The target is GDP-mannose pyrophosphatase from Verrucomicrobiota: MSVPALWNLTQENLHAPCVVFDVYKEHFKHPTDGREGDFYVAHAPDWVTVVPVTRDGKIILVRQFRFGIRRLSWEFPGGVIDEGEDFLRAAARETAEETGFTGDAPVPLGSAAANPAIFNNRCRFVLIENCVRTTETHFDANEEIEMKLATPQETLDIARRGEMEHALMLAALAKAVLLRPQLFAR

The starting nanobody, numbered sequentially along its chain: QVQLQESGGGSVQAGGSLRLSCVASGSIRSIDLMDWYRQAPGKQRELVAGIFDSGVSNYGDFVKGRFTISRDNAKNTVYLQMDSLKPEDTAVYYCAALAETLGGIARIYWGHGTQVTVSS

This is the structural model for those sequences.
């Protein structure tokens, strides 16, 4: 009966530059038994996902078309962490750009690998409390974003109905429930 | 489907007061947030004040206690009481609302604006 081993990366080559991520062909060797293989790995910047809570206790949700699945998805705001940017600053910036809301100093809720079978990046989860609307929204050229303020229960209901299509949004929700359960208390 | 209509703008001397009103009408299920923004010529639009349906409010830094936002949820109306007006307050004032329609669409709606002019 074999147990999982930590395979060694021995070579990597750029396979396809895809603008927002690059695909590498990576060669791995098993440490003890001579097995080898090529695996394609997407290299992407880290992402941030923000659970923004308004001053009166609602969660700010956004809805957008996701090209990869060709469906609309209710999500927490977030985006790419810019090169050299602190992820807590990225959390505040993305929230302001996508929703126009700003709040208290951002609080980390942990992280997770975005898709560890294929991607090498992580998503950082962040809580921002006491949000109020202070700025206009700013969207990238391909973004059309709907916004609502949902109670914590409405947010759970949206997730329960499968209207959060993005796995990392469910992960962010899980982190918020686990680390700030009082936000979801009845 | 949601319309916002501002009123109460006009001209006033520095140190004077004005009261703005904005009424939301149409196919409305709820209005979570009502805001006042302003835009002076050649400047970016900036938040003046906002108020949630709970009554919780916030103000732009430049307000410094001179303005008071309030709302009447039964009438879908937001007010901005502006006191101690300065020439720098001269701008078009816009009402904005984050509202959900009876059809379930949740968006930010904007009014057409009302001019406020403060003479020195």
């Amino acid at each position: 009966m074999s147990v999982p081993a930590l395979w060694n990366l021995t070579q990597e080559n750029l396979h396809a530059p895809c603008v927002v991520f690059d695909v590498y062909k990576e060669h791995f060797k098993h440490p003890t038994d001579g097995r080898e293989g090529d695996f394609y790995v997407a290299h992407a910047p880290d992402w941030v996902t923000v659970v923004p809570v308004t001053r009166d206790g609602k969660i700010i949700l956004v809805r957008q078309f996701r090209f990869g699945i060709r469906r609309l998805s209710w999500e927490f705001p977030g985006g790419v962490i810019d090169e050299g940017e602190d992820f807590l600053r990225a959390a505040a910036r993305e929230t302001a750009e996508e929703t126009g809301f700003t709040g208290d100093a951002p609080v980390p809720l942990g992280s997770a690998a975005a898709n560890p079978a294929i991607f090498n990046n992580r998503c950082r989860f962040v809580l921002i409390e006491n949000c109020v609307r202070t700025t206009e929204t700013h969207f990238d050229a391909n973004e059309e974003i709907e916004m609502k303020l949902a109670t914590p229960q409405e947010t759970l209901d949206i997730a329960r109905r499968g209207e959060m299509e993005h796995a990392l949004m469910l992960a962010a929700l899980a982190k918020a429930v686990l680390l700030r359960p009082q936000l979801f208390a009845r | 489907q949601v319309q916002l209509q501002e009123s109460g703008g006009g001209s006033v001397q520095a140190g004077g007061s004005l009261r703005l009103s904005c009424v939301a009408s149409g196919s409305i299920r709820s209005i979570d947030l009502m805001d006042w923004y302003r835009q002076a010529p050649g400047k970016q639009r900036e938040l003046v004040a906002g108020i949630f349906d709970s009554g919780v409010s916030n103000y732009g830094d430049f307000v410094k206690g001179r303005f008071t936002i309030s709302r009447d949820n039964a009438k879908n109306t937001v007010y901005l009481q502006m006191d101690s007006l300065k020439p720098e307050d001269t701008a078009v004032y816009y009402c904005a609302a984050l509202a959900e329609t009876l059809g379930g669409i949740a968006r930010i709606y904007w009014g057409h604006g009302t001019q406020v002019t403060v003479s020195s």

Every structure and change in binding described here is predicted, not measured.

## Variant 1: I105G

Q: Is I105G predicted to improve on the starting nanobody, our first template?

A: No, it's a step backward. Ile105 in CDR3 only grazes the target's Glu146, and glycine does the same, so the contacts don't explain the drop. Glycine may leave the loop too flexible. The template keeps Ile105.

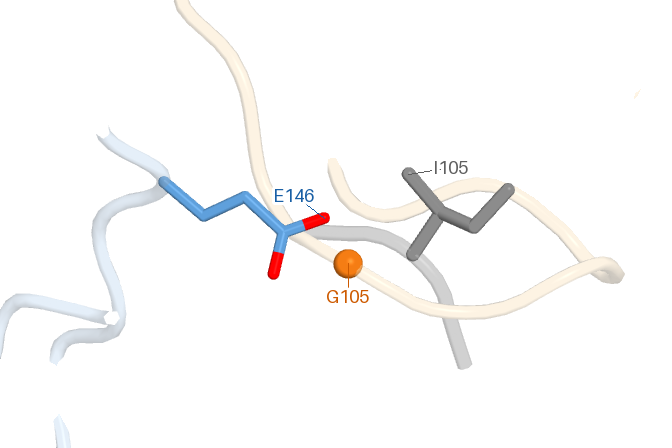
I105G beside the target's Glu146, with the old side chain in gray, the new residue in orange and the target in blue. Here and below, any dashes link polar atoms that lie close in one sampled model; the text follows the consensus of the predictions, so the two can differ.

## Variant 2: F52N

Q: Is F52N expected to enhance affinity or reduce it?

A: It is expected to reduce it sharply. Phe52 in CDR2 nestles among the target's Thr54, Asp56, Phe101, Val132 and Leu149. With asparagine, the nanobody can't be placed reliably on the target. A small polar amide probably can't replace a ring on this largely nonpolar patch, and Phe52 stays.

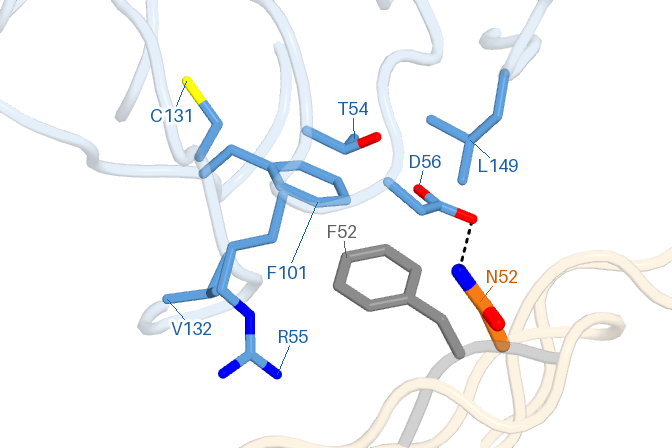
F52N among target residues including Thr54, Phe101, Val132 and Leu149.

## Variant 3: N58Y

Q: Could you check whether N58Y gives the target a stronger partner than the template?

A: Yes, it is predicted to be stronger. Both residues at this CDR2 position rest against the target's Val132 and hydrogen-bond to its Arg133 backbone. Elsewhere, the binder's Tyr37 gains packing against target Arg133 and Thr134, while its Ser57 loses a backbone hydrogen bond to target Arg55. The ring may cover Val132 more fully while preserving the polar link. N58Y joins the template.

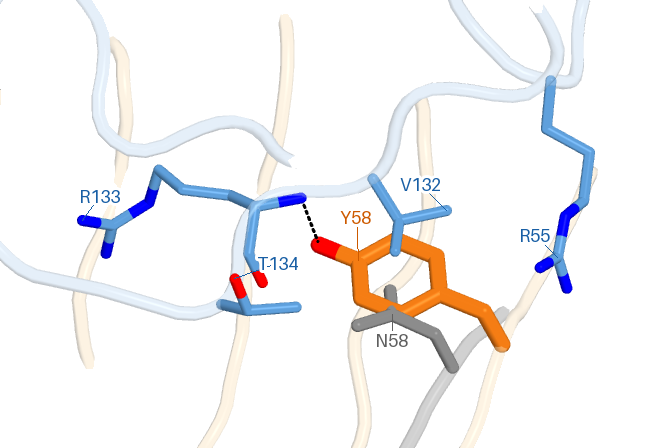
N58Y with the target's Arg55, Val132, Arg133 and Thr134.

## Variant 4: L98Y

Q: Would dropping L98Y from the panel mean missing a better binder?

A: No, drop it; predicted binding declines steeply. Leu98 in CDR3 lies against the target's Met147 and Leu149. Tyrosine keeps that packing, extends it to target Lys148 and hydrogen-bonds to the backbone of Met147 and Lys148. But the binder's Tyr37 and Trp110 lose their packing against target Thr134 and Glu136, respectively. The larger ring may push the framework out of place.

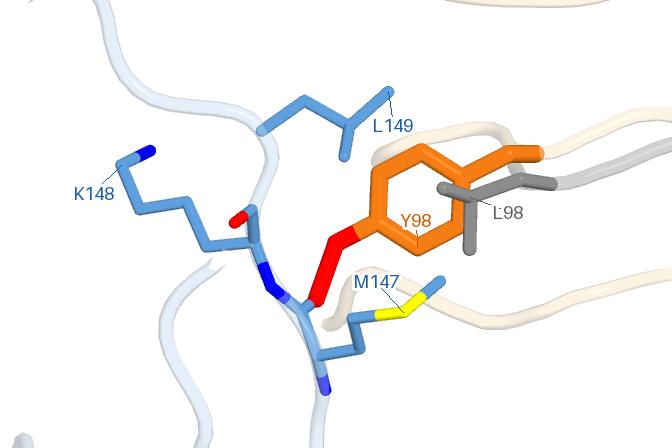
L98Y beside the target's Met147, Lys148 and Leu149.

## Variant 5: Y58E

Q: Is Y58E an improvement over the template?

A: No, it's a large step backward in predicted binding. The binder's Tyr58 covers target Val132 and bonds to the Arg133 backbone, whereas the glutamate variant yields no trustworthy arrangement. Unlike asparagine and tyrosine, glutamate is charged and its side chain can't donate a hydrogen bond, which may explain the mismatch. Tyr58 stays.

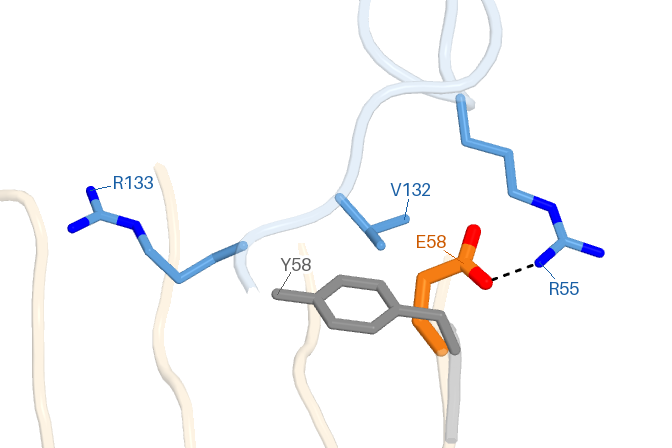
Y58E near the target's Arg55, Val132 and Arg133.

## Variant 6: V56N

Q: Should we expect V56N to raise affinity or lower it?

A: It is expected to lower it. Val56 in CDR2 leans on the target's Arg55 and Asp56, while asparagine keeps only Arg55. The binder's Phe52 also loses target Leu149, and its Ser54 no longer packs against Asp56. Gains elsewhere, including a salt bridge from binder Asp32 to target Lys58, don't compensate. Valine's branched shape may help seat CDR2, and the template keeps it.

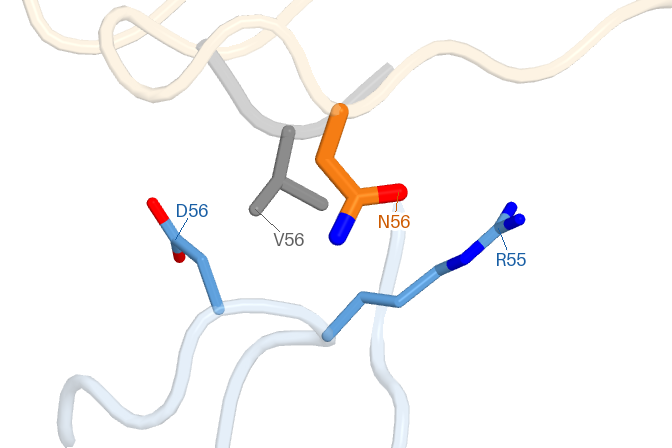
V56N next to the target's Arg55 and Asp56.

## Variant 7: F52N with Tyr58

Q: Does F52N give the target a stronger partner when the template carries Tyr58?

A: No, the prediction is a much weaker one. Here the binder's Phe52 sits against target Thr54, Asp56, Phe101 and Leu149, and asparagine again leaves the binding mode uncertain. Tyr58 apparently can't make up for the missing ring, so the template is unchanged.

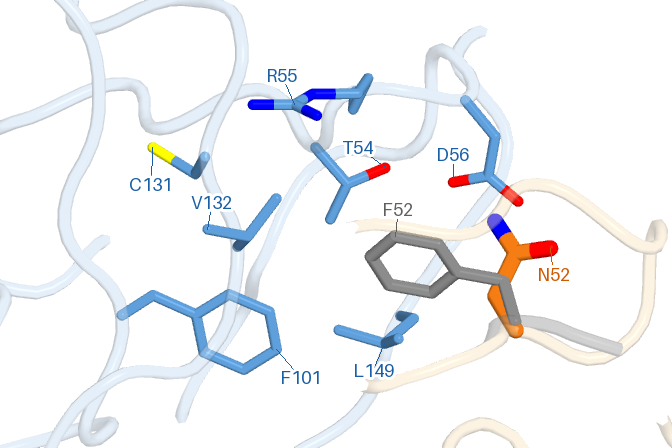
F52N laid onto the earlier design's pose, near target residues including Thr54, Asp56, Phe101 and Leu149.

## Variant 8: I108T

Q: If I leave I108T off the panel, do I miss a better binder?

A: Yes, keep it; it is predicted to bind better. Ile108 in CDR3 presses against the target's Arg133, whereas threonine hydrogen-bonds to it. The surrounding loop engages too: binder Ala106 forms a backbone-to-backbone hydrogen bond with target Met147, and target Glu146 gains packing from binder Ile105 and a salt bridge from Arg107. The binder's Tyr37 gives up its packing against Arg133 and Thr134. A small polar residue plausibly suits the arginine and lets CDR3 settle closer. I108T enters the template.

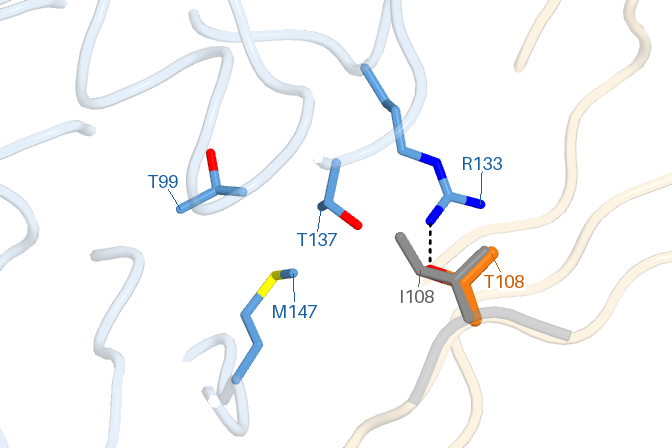
I108T with the target's Thr99, Arg133, Thr137 and Met147.

## Variant 9: T108Y

Q: Does T108Y improve on this template?

A: No, it's a predicted step backward. Tyrosine trades threonine's hydrogen bond to the target's Arg133 for packing, and the binder's Asp35 loses its salt bridge to that arginine. The ring seems to crowd a polar network that a compact hydroxyl fits into. Thr108 stays.

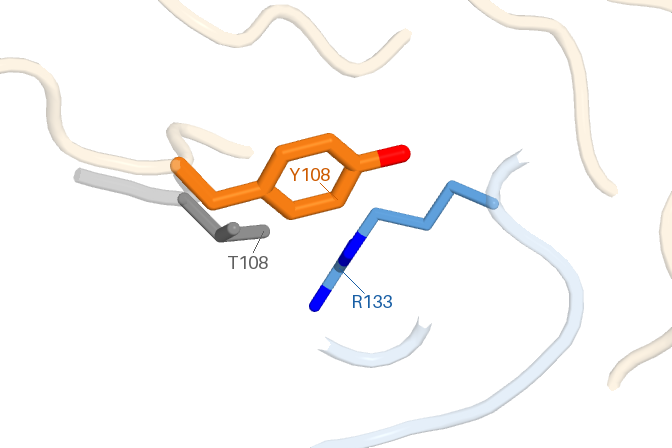
T108Y beside the target's Arg133.

## Variant 10: D53E

Q: Is D53E expected to be affinity-enhancing or affinity-reducing?

A: It is expected to be neither. Asp53 in CDR2 forms a salt bridge with the target's Lys58 but also sits near its negatively charged Asp56. Glutamate merely brushes Lys58. Losing an attraction and a repulsion together may cancel out. The template retains Asp53.

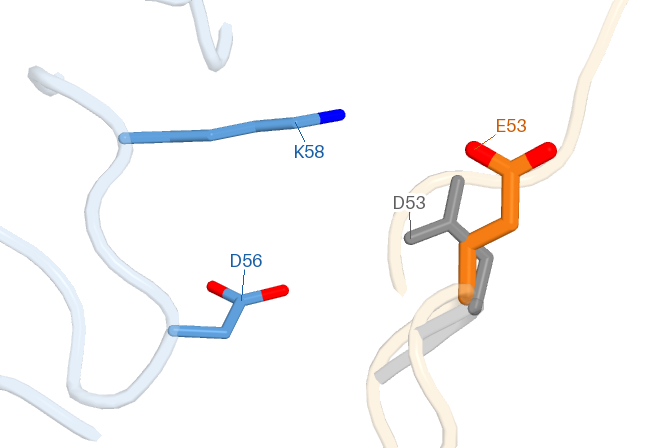
D53E with the target's Asp56 and Lys58.

## Variant 11: A106V

Q: Can you check whether A106V makes a stronger partner for the target?

A: It makes an equivalent one, as modelled. Ala106 in CDR3 shares a backbone hydrogen bond with the target's Met147, and valine replaces it with packing. Binder Tyr37 gains a hydrogen bond to target Arg133, but binder Phe52 loses target Val132, and binder Ile105 and Arg107 lose their hold on target Glu146. The trade appears even, and Ala106 remains.

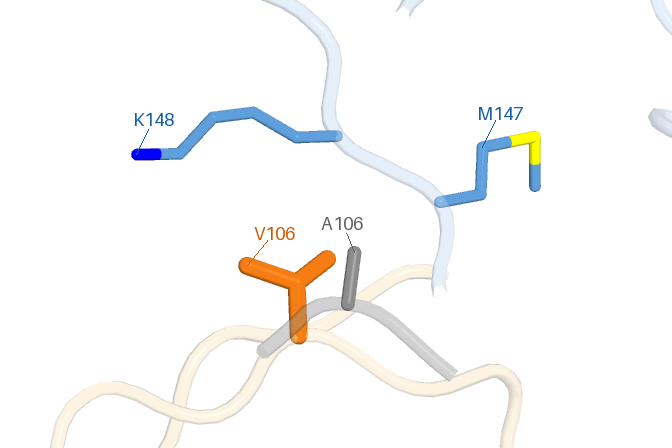
A106V near the target's Met147 and Lys148.

## Variant 12: I105Q

Q: Would skipping I105Q mean passing over a better binder?

A: Yes, keep it; computed binding improves. Ile105 in CDR3 now packs against the target's Glu146, which glutamine hardly reaches, so direct contact doesn't explain the gain. Elsewhere, binder Asp32 gains a hydrogen bond to the target's Leu149 backbone, and binder Tyr37 meets target Thr135. Glu146 gains a bond from the binder's Ala106 backbone while losing its salt bridge to Arg107. The benefit may come from this resettling. I105Q is carried into the template.

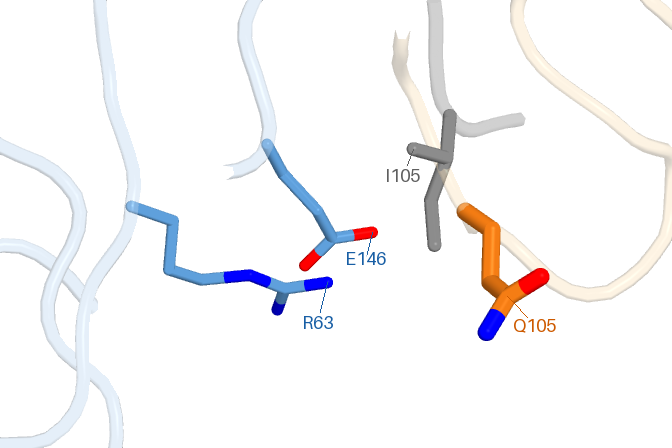
I105Q with the target's Arg63 and Glu146.

## Variant 13: F52H

Q: Is the F52H variant an improvement for binding the target?

A: No, it's predicted to be a major setback. The binder's Phe52 fits against target Thr54, Asp56, Phe101, Val132 and Leu149, and histidine gives no dependable model of the complex. Being aromatic is apparently not enough: histidine, like asparagine, is smaller and more polar than phenylalanine. Phe52 stays.

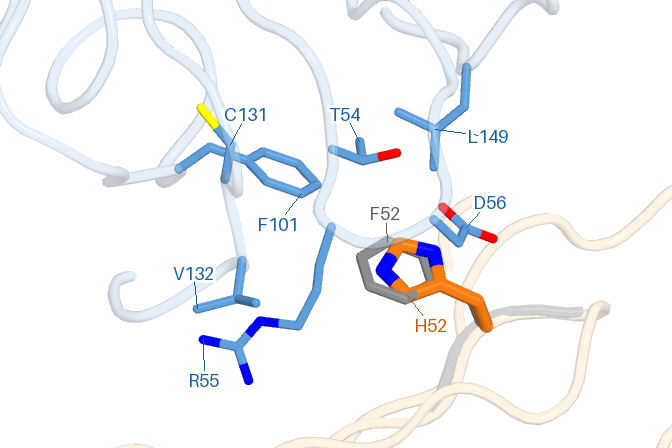
F52H laid onto the earlier design's pose, among target residues including Thr54, Phe101, Val132 and Leu149.

## Variant 14: L33W

Q: Is L33W expected to strengthen binding or weaken it?

A: It is expected to weaken it. Leucine and tryptophan at this CDR1 position both contact the target's Phe101 and Arg133. But binder Asp32 and Tyr58 lose their hydrogen bonds to the target's backbone, and binder Leu98 comes off target Leu149. New contacts, including a salt bridge from Asp32 to target Lys58, fall short. The extra bulk probably shifts the surrounding fit, and the template keeps Leu33.

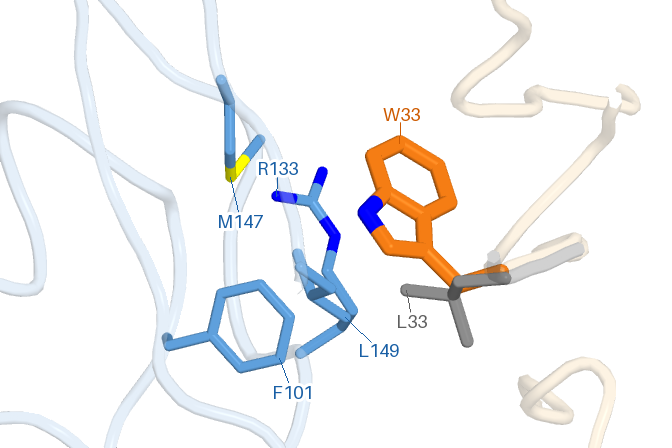
L33W with the target's Phe101, Arg133, Met147 and Leu149.

## Variant 15: L98N

Q: Does L98N offer the target a stronger partner than the template?

A: No, a weaker one is predicted. The binder's Leu98 fits against target Met147 and Leu149, while asparagine only skims them and Arg133. Binder Glu100 gains a salt bridge to target Lys148, but binder Asp32 loses its bond to Leu149, and binder Phe52 loses target Val132. Taken with L98Y, this suggests a site for a medium-sized hydrophobic residue. Leu98 stays.

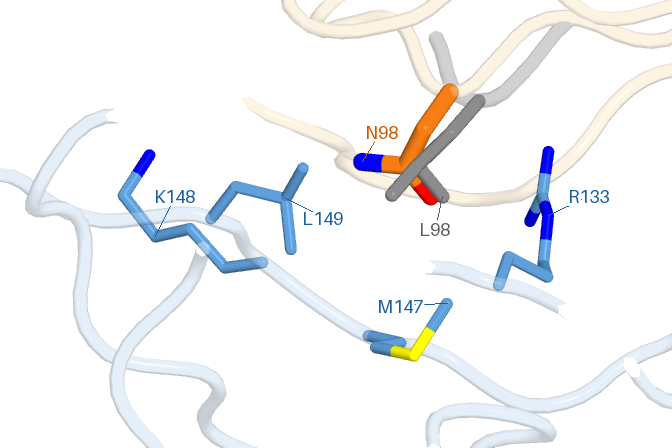
L98N near the target's Arg133, Met147, Lys148 and Leu149.

## Variant 16: D32E

Q: If I drop D32E from the panel, am I losing a better binder?

A: No, it is predicted to bind about the same. Asp32 in CDR1 rests on the target's Leu149 and hydrogen-bonds to its backbone. Glutamate keeps only the packing, suggesting that this bond contributes little. The template retains Asp32.

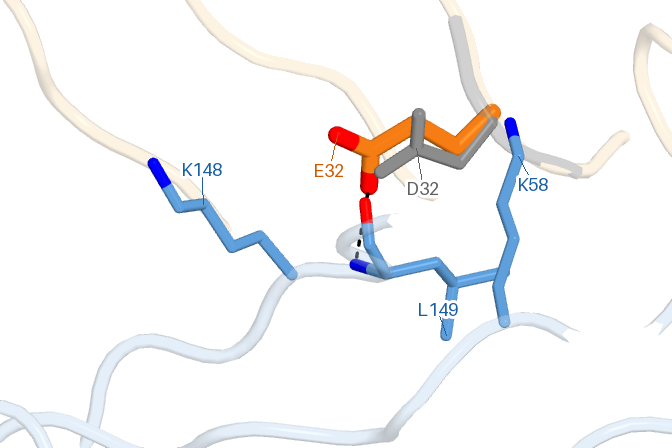
D32E beside the target's Lys58, Lys148 and Leu149.

## The final design

The best design carries N58Y, I105Q and I108T. It is predicted to bind far better than the starting nanobody, and its interface is modelled with confidence.

Its sequence is: QVQLQESGGGSVQAGGSLRLSCVASGSIRSIDLMDWYRQAPGKQRELVAGIFDSGVSYYGDFVKGRFTISRDNAKNTVYLQMDSLKPEDTAVYYCAALAETLGGQARTYWGHGTQVTVSS

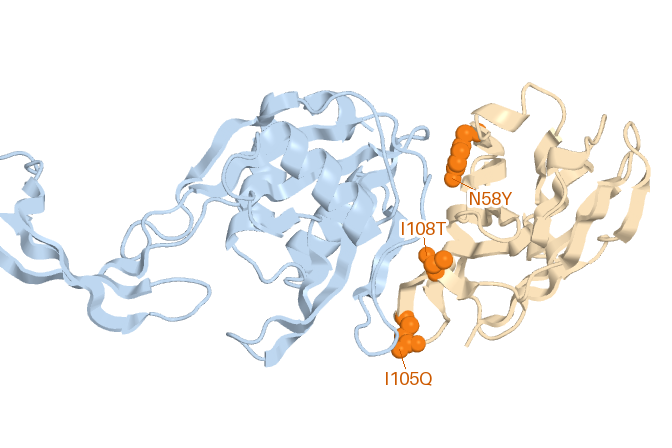
The final complex, with the target in pale blue, the binder in pale orange and the side chains that differ from the start as orange spheres.

## What this target wants from a binder

The predictions favor a closely fitted hydrophobic center. The binder's Phe52 covers the target patch around Phe101, Val132 and Leu149, and neither asparagine nor histidine can stand in for it. Around it, the binder does best with moderately sized nonpolar residues: Leu33 against target Phe101 and Arg133, Val56 against target Arg55 and Asp56, and Leu98 against target Met147 and Leu149.

Around the target's Arg133, they favor well-placed polar partners on the binder: Asp35 for a salt bridge, a compact Thr108 for a hydrogen bond, and Tyr58 to reach the backbone. At binder position 105, glutamine is preferred, probably for indirect reasons, while positions 32, 53 and 106 tolerate the conservative mutations tried.

The predictions argue against bulky aromatics at binder positions 33, 98 and 108, asparagine in place of the nonpolar residues at 52, 56 and 98, glutamate at 58 and glycine at 105. A larger side chain can add contacts locally and still cost the binder its fit elsewhere.